Client: The site centres on a leucine in a target strand, where the nanobody's CDR1 and CDR3 meet. The target is a LytR C-terminal domain-containing protein from a Gemmatimonadales bacterium.

Target: MALLARRSPEPPRSATPAIPEPGRRITVEVLNGTPRPGAARAGTRLLRRRGIDVVFYGNADSAVSATEIIVRRGETARGREVRAALGVGRIVLATDTLRRVDVSVVLGPDFTPAGEFYP

Starting nanobody: QVQLVESGGGSVQAGGSLRLSCAASGYTSSFFAMGWFRQAPGKEREGVAALDLDEKKTYYADSVKGRFTVSLDNAKNTVYLQMNSLKPEDTALYYCAATRVYQEDLLPSKTYDYWGQGTQVTVSA

Folding the sequences together gives this model.
């Protein structure tokens, strides 16, 4: 039986916007610093579910021993907000006004993906 | 590439004053905090005073509260320690230190990554 969907598709819940609204949110990139594939995608889904604007995810340049929350622009409160949403990580300042994000998250082995992680 | 250089140490009689300076150079724009530590012969290094460069909060060891003041001159990348009412027990090698890591308590030395060479303070009775 060929199924023709009769109901109007409900719009999906809002995805994180591609362009951040000025002054209303912290823009974040999530980088996998573990040997485990998919950690950055898992971290991104967690943070987006909690209202954090993750604008990019990918691999870190090198592995890390523990998750780092790197404040690129602005005050350390931005790092604390991301840490509260992620549930793990030490906050490090490495200001770089040429970066396109406010905060870089480099995930380490202490990040537990979906199924083992509870905020 | 980061360098911290202390100055202003010396000898003074009890009750006197000294002002220490710590000039920071290199990549300093990401420092979260700067602090002053001291070590007397045979004793462990202890935190004396620290400054949160983000919120401008200051922290002092109980032994120096009311006598020492930490401050910052942003234009010169220089942190000062004004030491008043000096006592012989303040005699120590004083170090400037800095960290990029957020911490709630800034007096423990273990999170500080950058250190100066130290400047001697000697307080005679």
């Amino acid at each position: 039986m060929a199924l023709l969907a009769r109901r109007s598709p409900e719009p999906p819940r809002s995805a994180t916007p591609a362009i951040p609204e000025p002054g209303r949110r912290i823009t974040v990139e999530v980088l996998n610093g573990t040997p485990r594939p998919g950690a950055a995608r898992a971290g991104t889904r967690l943070l987006r579910r909690r209202g954090i604007d993750v604008v990019f995810y990918g691999n870190a340049d090198s592995a890390v021993s523990a998750t780092e929350i790197i404040v690129r622009r602005g005050e350390t409160a931005r790092g604390r907000e991301v840490r509260a949403a992620l549930g793990v990580g030490r906050i490090v300042l490495a200001t770089d006004t040429l970066r396109r994000v406010d905060v870089s998250v480099v995930l380490g082995p202490d990040f537990t993906p979906a199924g083992e992680f509870y905020p | 590439q980061v360098q911290l250089v202390e100055s202003g140490g010396g000898s003074v009689q009890a009750g006197g004053s000294l002002r220490l300076s710590c000039a920071a150079s290199g990549y300093t724009s990401s420092f979260f905090a700067m602090g002053w530590f001291r070590q007397a012969p045979g004793k462990e290094r202890e935190g004396v005073a620290a400054l949160d460069l983000d919120e401008k909060k200051t922290y002092y060891a109980d032994s120096v509260k009311g006598r020492f003041t930490v401050s910052l001159d942003n234009a010169k990348n220089t942190v000062y320690l004004q030491m008043n009412s000096l006592k012989p027990e303040d005699t120590a090698l004083y170090y400037c230190a800095a960290t990029r890591v957020y911490q709630e308590d800034l007096l423990p030395s273990k999170t500080y990554d950058y250190w100066g060479q130290g400047t001697q303070v000697t307080v005679s009775a």

Consultant: That leucine is L93, numbering sequentially along each chain, with no antibody scheme. All structures and binding effects here come from computation rather than measurement. Each candidate is built on the best design so far, the reference, and compared with it.

Client: Binder S30 rests against target L93 and hydrogen-bonds to the T95 backbone. Binder Y102 lies against target R80 and I91, pairing backbones with I91. Which way does binding move with S30L plus Y102Q?

Consultant: Sharply downward, in the prediction. No reliable pose emerges, so there are no new contacts to read, and either substitution could be responsible.

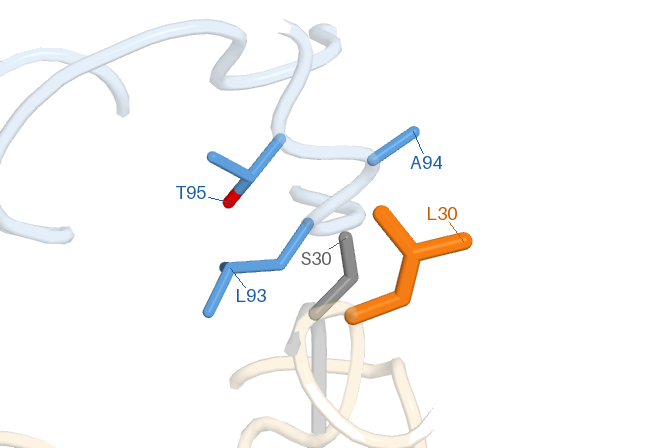
S30L is overlaid on the reference pose near target L93, A94 and T95, with the old side chain gray, the new orange and target residues blue. Here and below, any dashes link polar atoms that lie close in one sampled model; only those that persist from model to model count as bonds in the text.

Client: Binder F31 grazes target L93, while binder D54 touches target E75 and hydrogen-bonds to T76. How would you characterise F31E with D54Y?

Consultant: Very unfavourable: predicted binding suffers, and the complex is uncertain. A bulky tyrosine may not reproduce the carboxylate's hydrogen bonds, though the new charge at 31 could also matter.

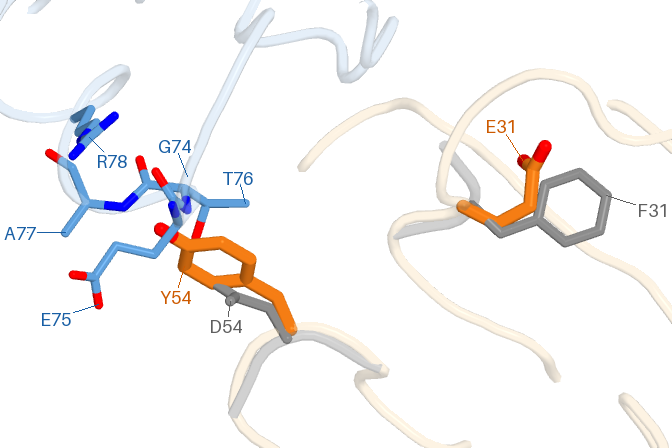
F31E and D54Y are overlaid on the reference pose near target E75, T76 and A77.

Client: Binder R100 pairs backbones with target L93, as Y102 does with target I91. Would dropping R100V plus Y102M mean missing a better binder?

Consultant: No, drop it; predicted binding declines steeply, with no dependable pose. Changing both side chains may unsettle CDR3 along the target strand.

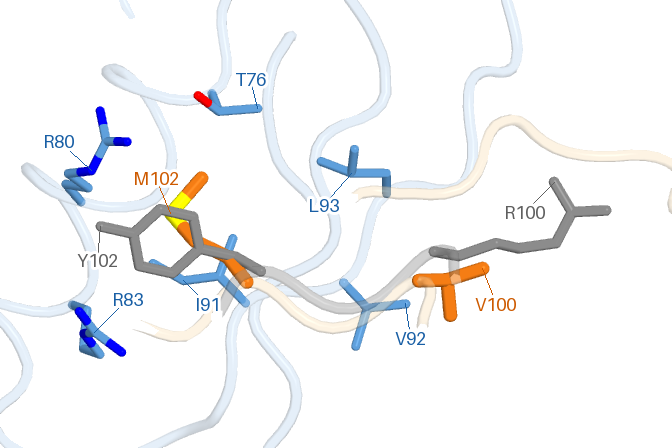
R100V and Y102M are shown with target R80, I91, V92 and L93.

Client: Say we put S30N into the binder, replacing the serine beside target L93 and T95. Gain, loss or no real change?

Consultant: No real change is predicted, so the reference stays. Asparagine keeps the serine's contacts, reaches target A94 and adds a hydrogen bond to the T95 side chain, without evident benefit.

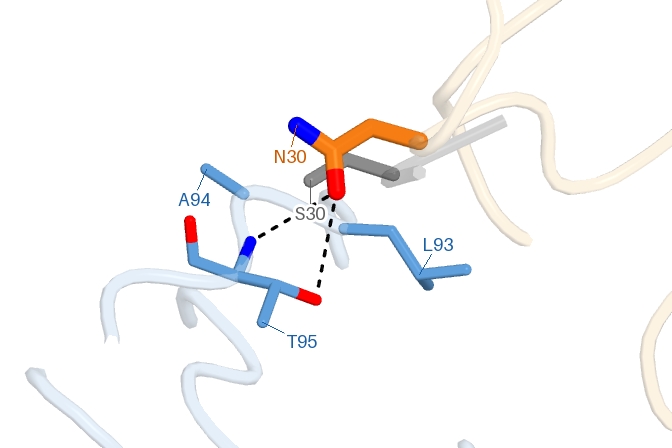
S30N is shown with target L93, A94 and T95.

Client: Would S30T, at that same serine bonded to the target's T95 backbone, mature affinity?

Consultant: No, it erodes predicted affinity. Threonine touches target L93, A94 and T95 but loses the hydrogen bond. Its extra methyl may turn the hydroxyl away from the backbone.

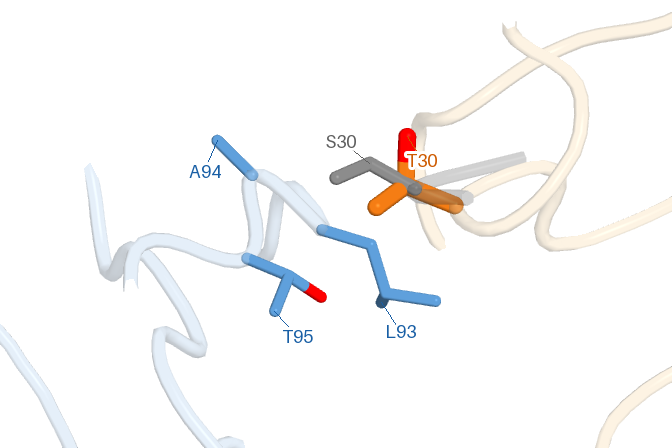
S30T is shown with target L93, A94 and T95.

Client: Binder E55 forms a salt bridge with target R80, which binder Y102 also touches. True or false: E55G with Y102F changes binding very little.

Consultant: False; modelled binding deteriorates greatly, and no pose is convincing. The pair removes a carboxylate and a hydroxyl, and glycine may loosen CDR2, but these effects cannot be separated.

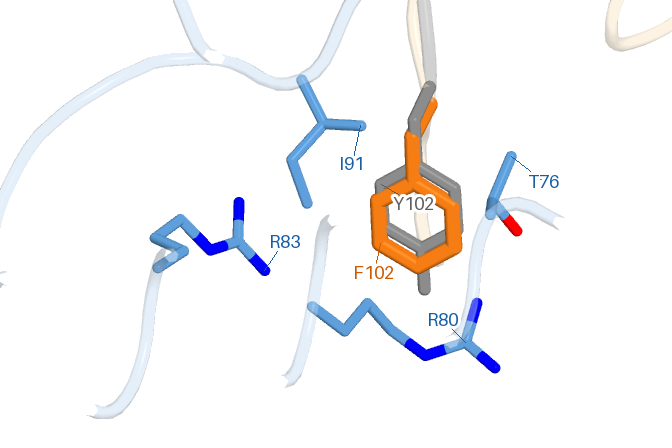
Y102F is shown with target T76, R80, R83 and I91.

Client: Y102T alone replaces the binder's ring against target R80 and I91. In which direction does binding go?

Consultant: Far downward, as computed, leaving no trustworthy pose. This isolates position 102. A short, branched threonine probably cannot cover the surface that the ring does.

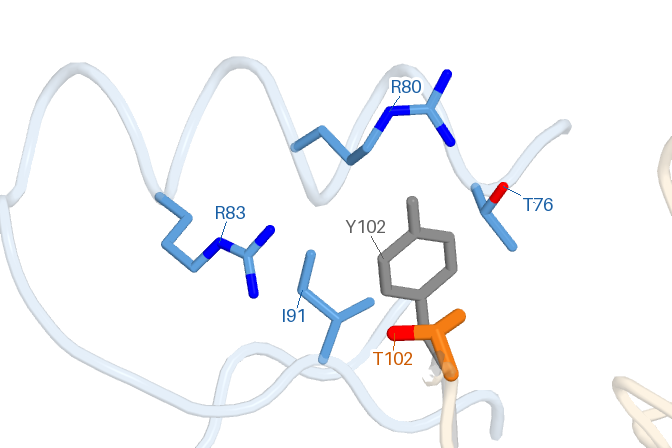
Y102T is overlaid on the reference pose near target T76, R80, R83 and I91.

Client: Binder V101 only brushes target R90, I91 and V92. What is the effect of V101R?

Consultant: Strongly unfavourable for predicted binding. The binder's placement is uncertain, but a positive charge so near target R90 could plausibly be repelled.

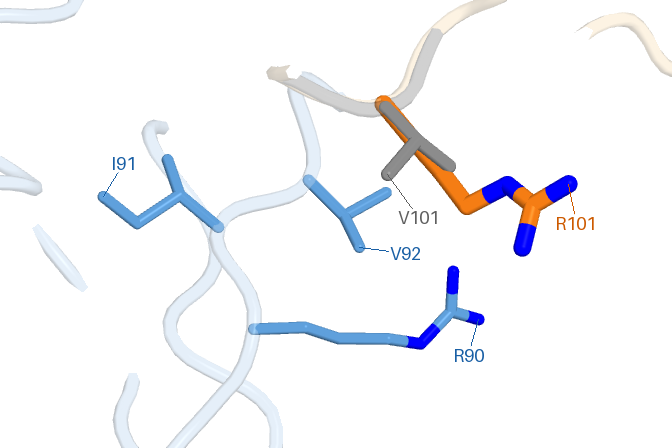
V101R is overlaid on the reference pose near target R90, I91 and V92.

Client: Binder D54 sits against target E75 and T76, bonding to the latter's backbone and side chain. Would dropping D54E mean missing a better binder?

Consultant: Yes, keep it; it is predicted to bind better and becomes the reference. Glutamate retains those hydrogen bonds, and binder Y102 now touches target T76. The longer side chain may let the loops settle more comfortably, despite its charge lying near target E75 and the loss of binder E55's salt bridge to target R80.

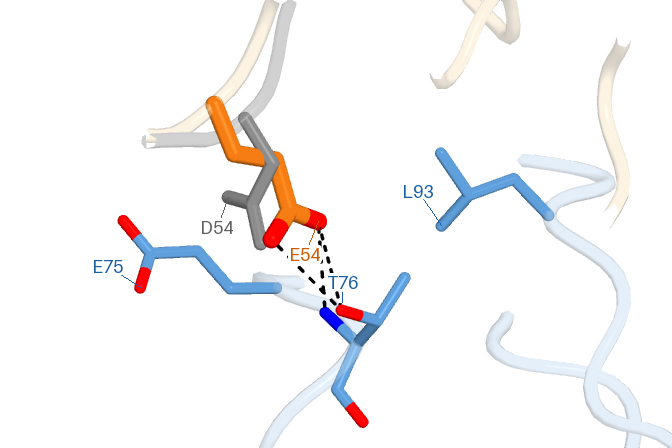
D54E is shown with target E75, T76 and L93.

Client: Say we combine E54D, at the glutamate bonded to target T76, with V101A, at the valine skimming target R90 to V92. Gain, loss or neither?

Consultant: A large predicted loss. Aspartate still bonds to target T76 but no longer touches E75, and binder E55 regains its salt bridge. Alanine skims the same residues as valine. Undoing D54E probably explains part of the loss, and shrinking 101 may add to it, though the contacts do not show how.

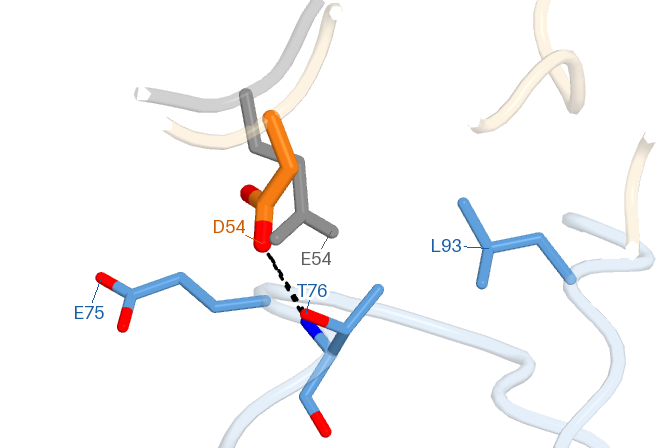
E54D is shown with target E75, T76 and L93.

Client: Binder R100 holds target L93 backbone to backbone. Does R100S count as affinity-maturing?

Consultant: No, predicted affinity stays about flat, and the reference keeps arginine. Serine makes the same bond, suggesting that the main chain does the work here.

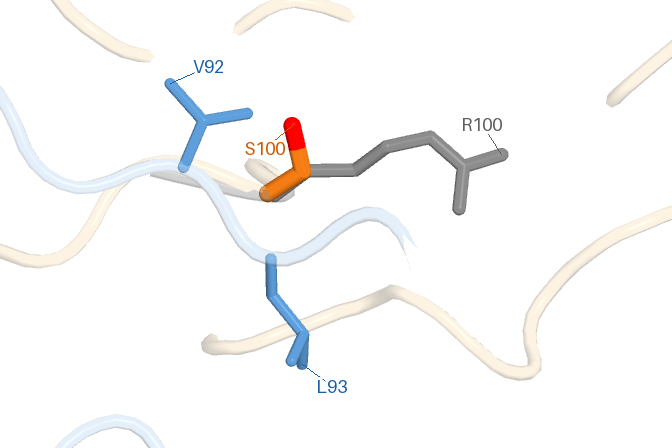
R100S is shown with target V92 and L93.

Client: Binder S30 touches target L93 and now bonds to both the backbone and side chain of T95. Binder V101 still hardly reaches the target strand. True or false: S30N with V101Y changes binding very little.

Consultant: False; predicted binding improves, and both join E54 in the reference. Binder Y101 hydrogen-bonds to target E68 and lies against R90 and V92. Binder N30 adds contact with target A94, and binder R100 with target V92. Tyrosine filling an underused space is a plausible explanation, since S30N was neutral earlier, but neither substitution is isolated in this background.

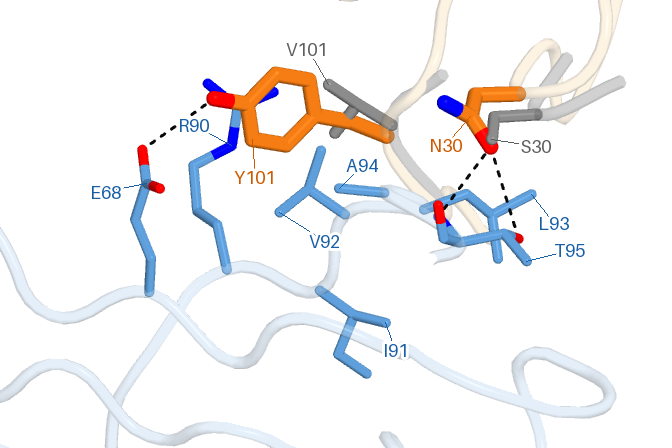
S30N and V101Y are shown with target E68, R90, V92, L93, A94 and T95.

Client: Binder E54 bonds to target T76 beside E75, and binder R100 contacts target V92 and L93. Which way does E54K with R100K move binding?

Consultant: Steeply downward, by prediction. Binder K100 forms a salt bridge with target E68 but loses the L93 pairing. Binder K54 leaves target T76 and merely grazes L93, while binder N30 loses its packing and its bond to the target's T95 backbone. The binder seems to shift, perhaps partly because lysine cannot accept hydrogen bonds as a carboxylate does.

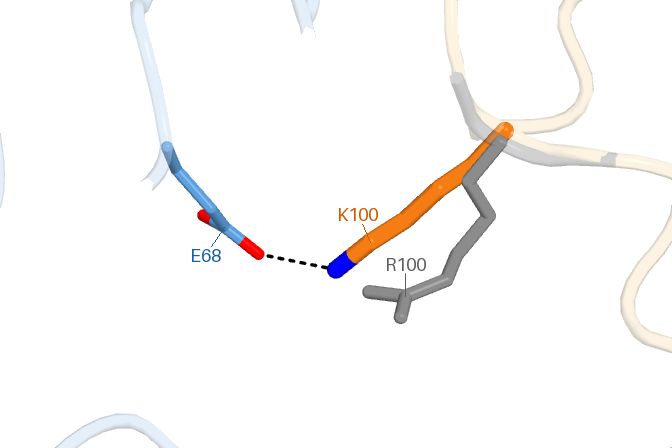
R100K is shown near target E68, with the old binder overlaid on the new pose.

Client: Binder Y101 engages target E68, R90 and V92, while binder Q103 just brushes R90. How would you characterise Y101M with Q103W?

Consultant: Very unfavourable: expected binding suffers. Methionine keeps only target R90, and tryptophan finds no lasting partner. Losing the ring and its hydrogen bond may be costly, though the bulk at 103 could contribute.

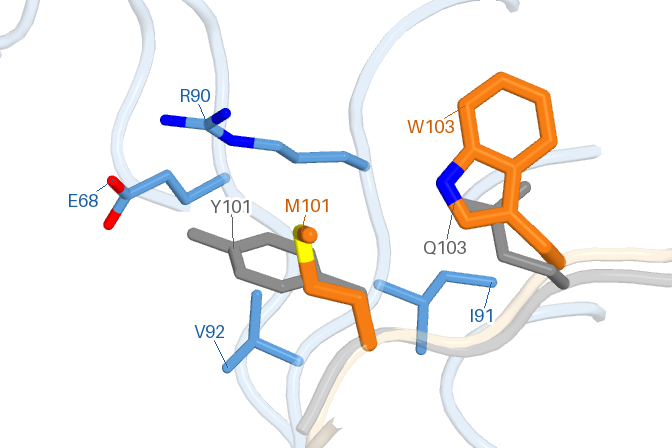
Y101M and Q103W are shown with target E68, R90, I91 and V92.

Client: Binder F32 leans on target T76, and binder Y101 on target R90 and V92. If I drop F32A plus Y101G, do I miss a better binder?

Consultant: No, drop it; computed binding falls a long way, with no credible pose. Removing both rings probably strips packing from the helix and the strand together.

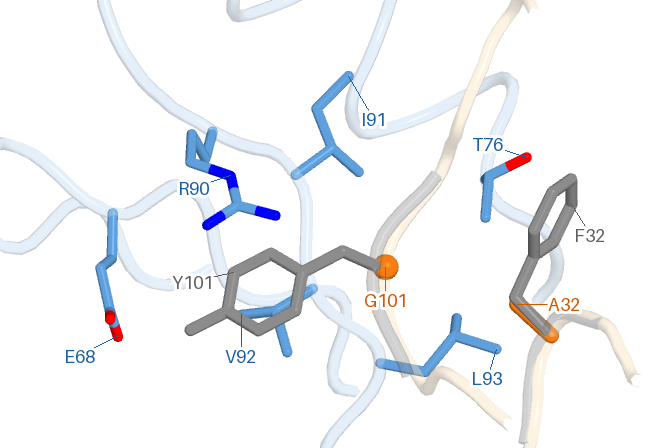
F32A and Y101G are overlaid on the reference pose near target E68, T76, R90 and V92.

Client: Binder N30 touches target L93 and A94 and hydrogen-bonds to T95. Say we introduce N30Y: gain, loss or no real change?

Consultant: A large loss is predicted. Tyrosine touches only target A94, and binder R100 loses its backbone bond to target L93. The ring is probably too big here and pries the binder off the strand.

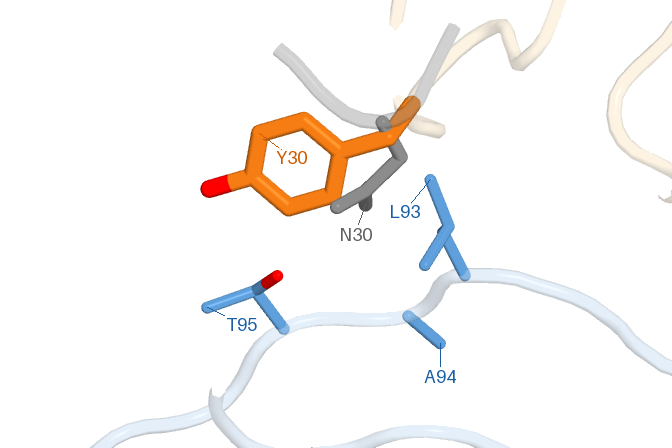
N30Y is shown with target L93, A94 and T95.

Client: Which design comes out best overall?

Consultant: The one carrying S30N, D54E and V101Y, predicted to bind far better than the start. Its interface is confidently modelled and includes a salt bridge from binder E104 to target R83.

Its sequence: QVQLVESGGGSVQAGGSLRLSCAASGYTSNFFAMGWFRQAPGKEREGVAALDLEEKKTYYADSVKGRFTVSLDNAKNTVYLQMNSLKPEDTALYYCAATRYYQEDLLPSKTYDYWGQGTQVTVSA

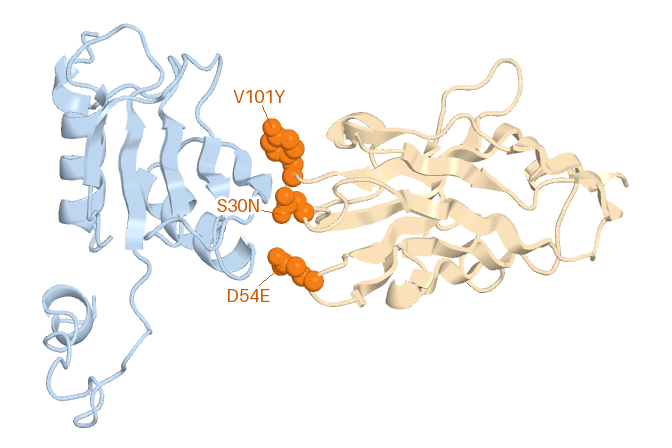
The whole final complex is shown with the target pale blue, the binder pale orange and side chains that differ from the start as orange spheres.

Client: So what does this target want from a binder?

Consultant: The predictions favour a CDR3 that pairs backbones with target I91 and L93, through binder positions 102 and 100. Position 100 tolerates serine, at least alongside V101. Tyrosine suits 101, where it covers target R90 and V92 and reaches E68, and also 102, where it spans target I91 and the helix at T76 and R80.

Around that core, they favour a carboxylate at binder 54 to hydrogen-bond with target T76, glutamate ahead of aspartate, with binder F32 resting on the same threonine. Binder 30 does best with a compact polar side chain, serine or asparagine, that bonds to the target's T95 backbone.

They disfavour threonine or tyrosine at binder 30, arginine at 101 and threonine at 102. Tyrosine or lysine at 54 and removal of the ring at 32 or 101 also fare poorly, though only in paired substitutions. A new salt bridge is no guarantee of better predicted binding, so preserving the backbone bonds and aromatic packing looks the safer priority.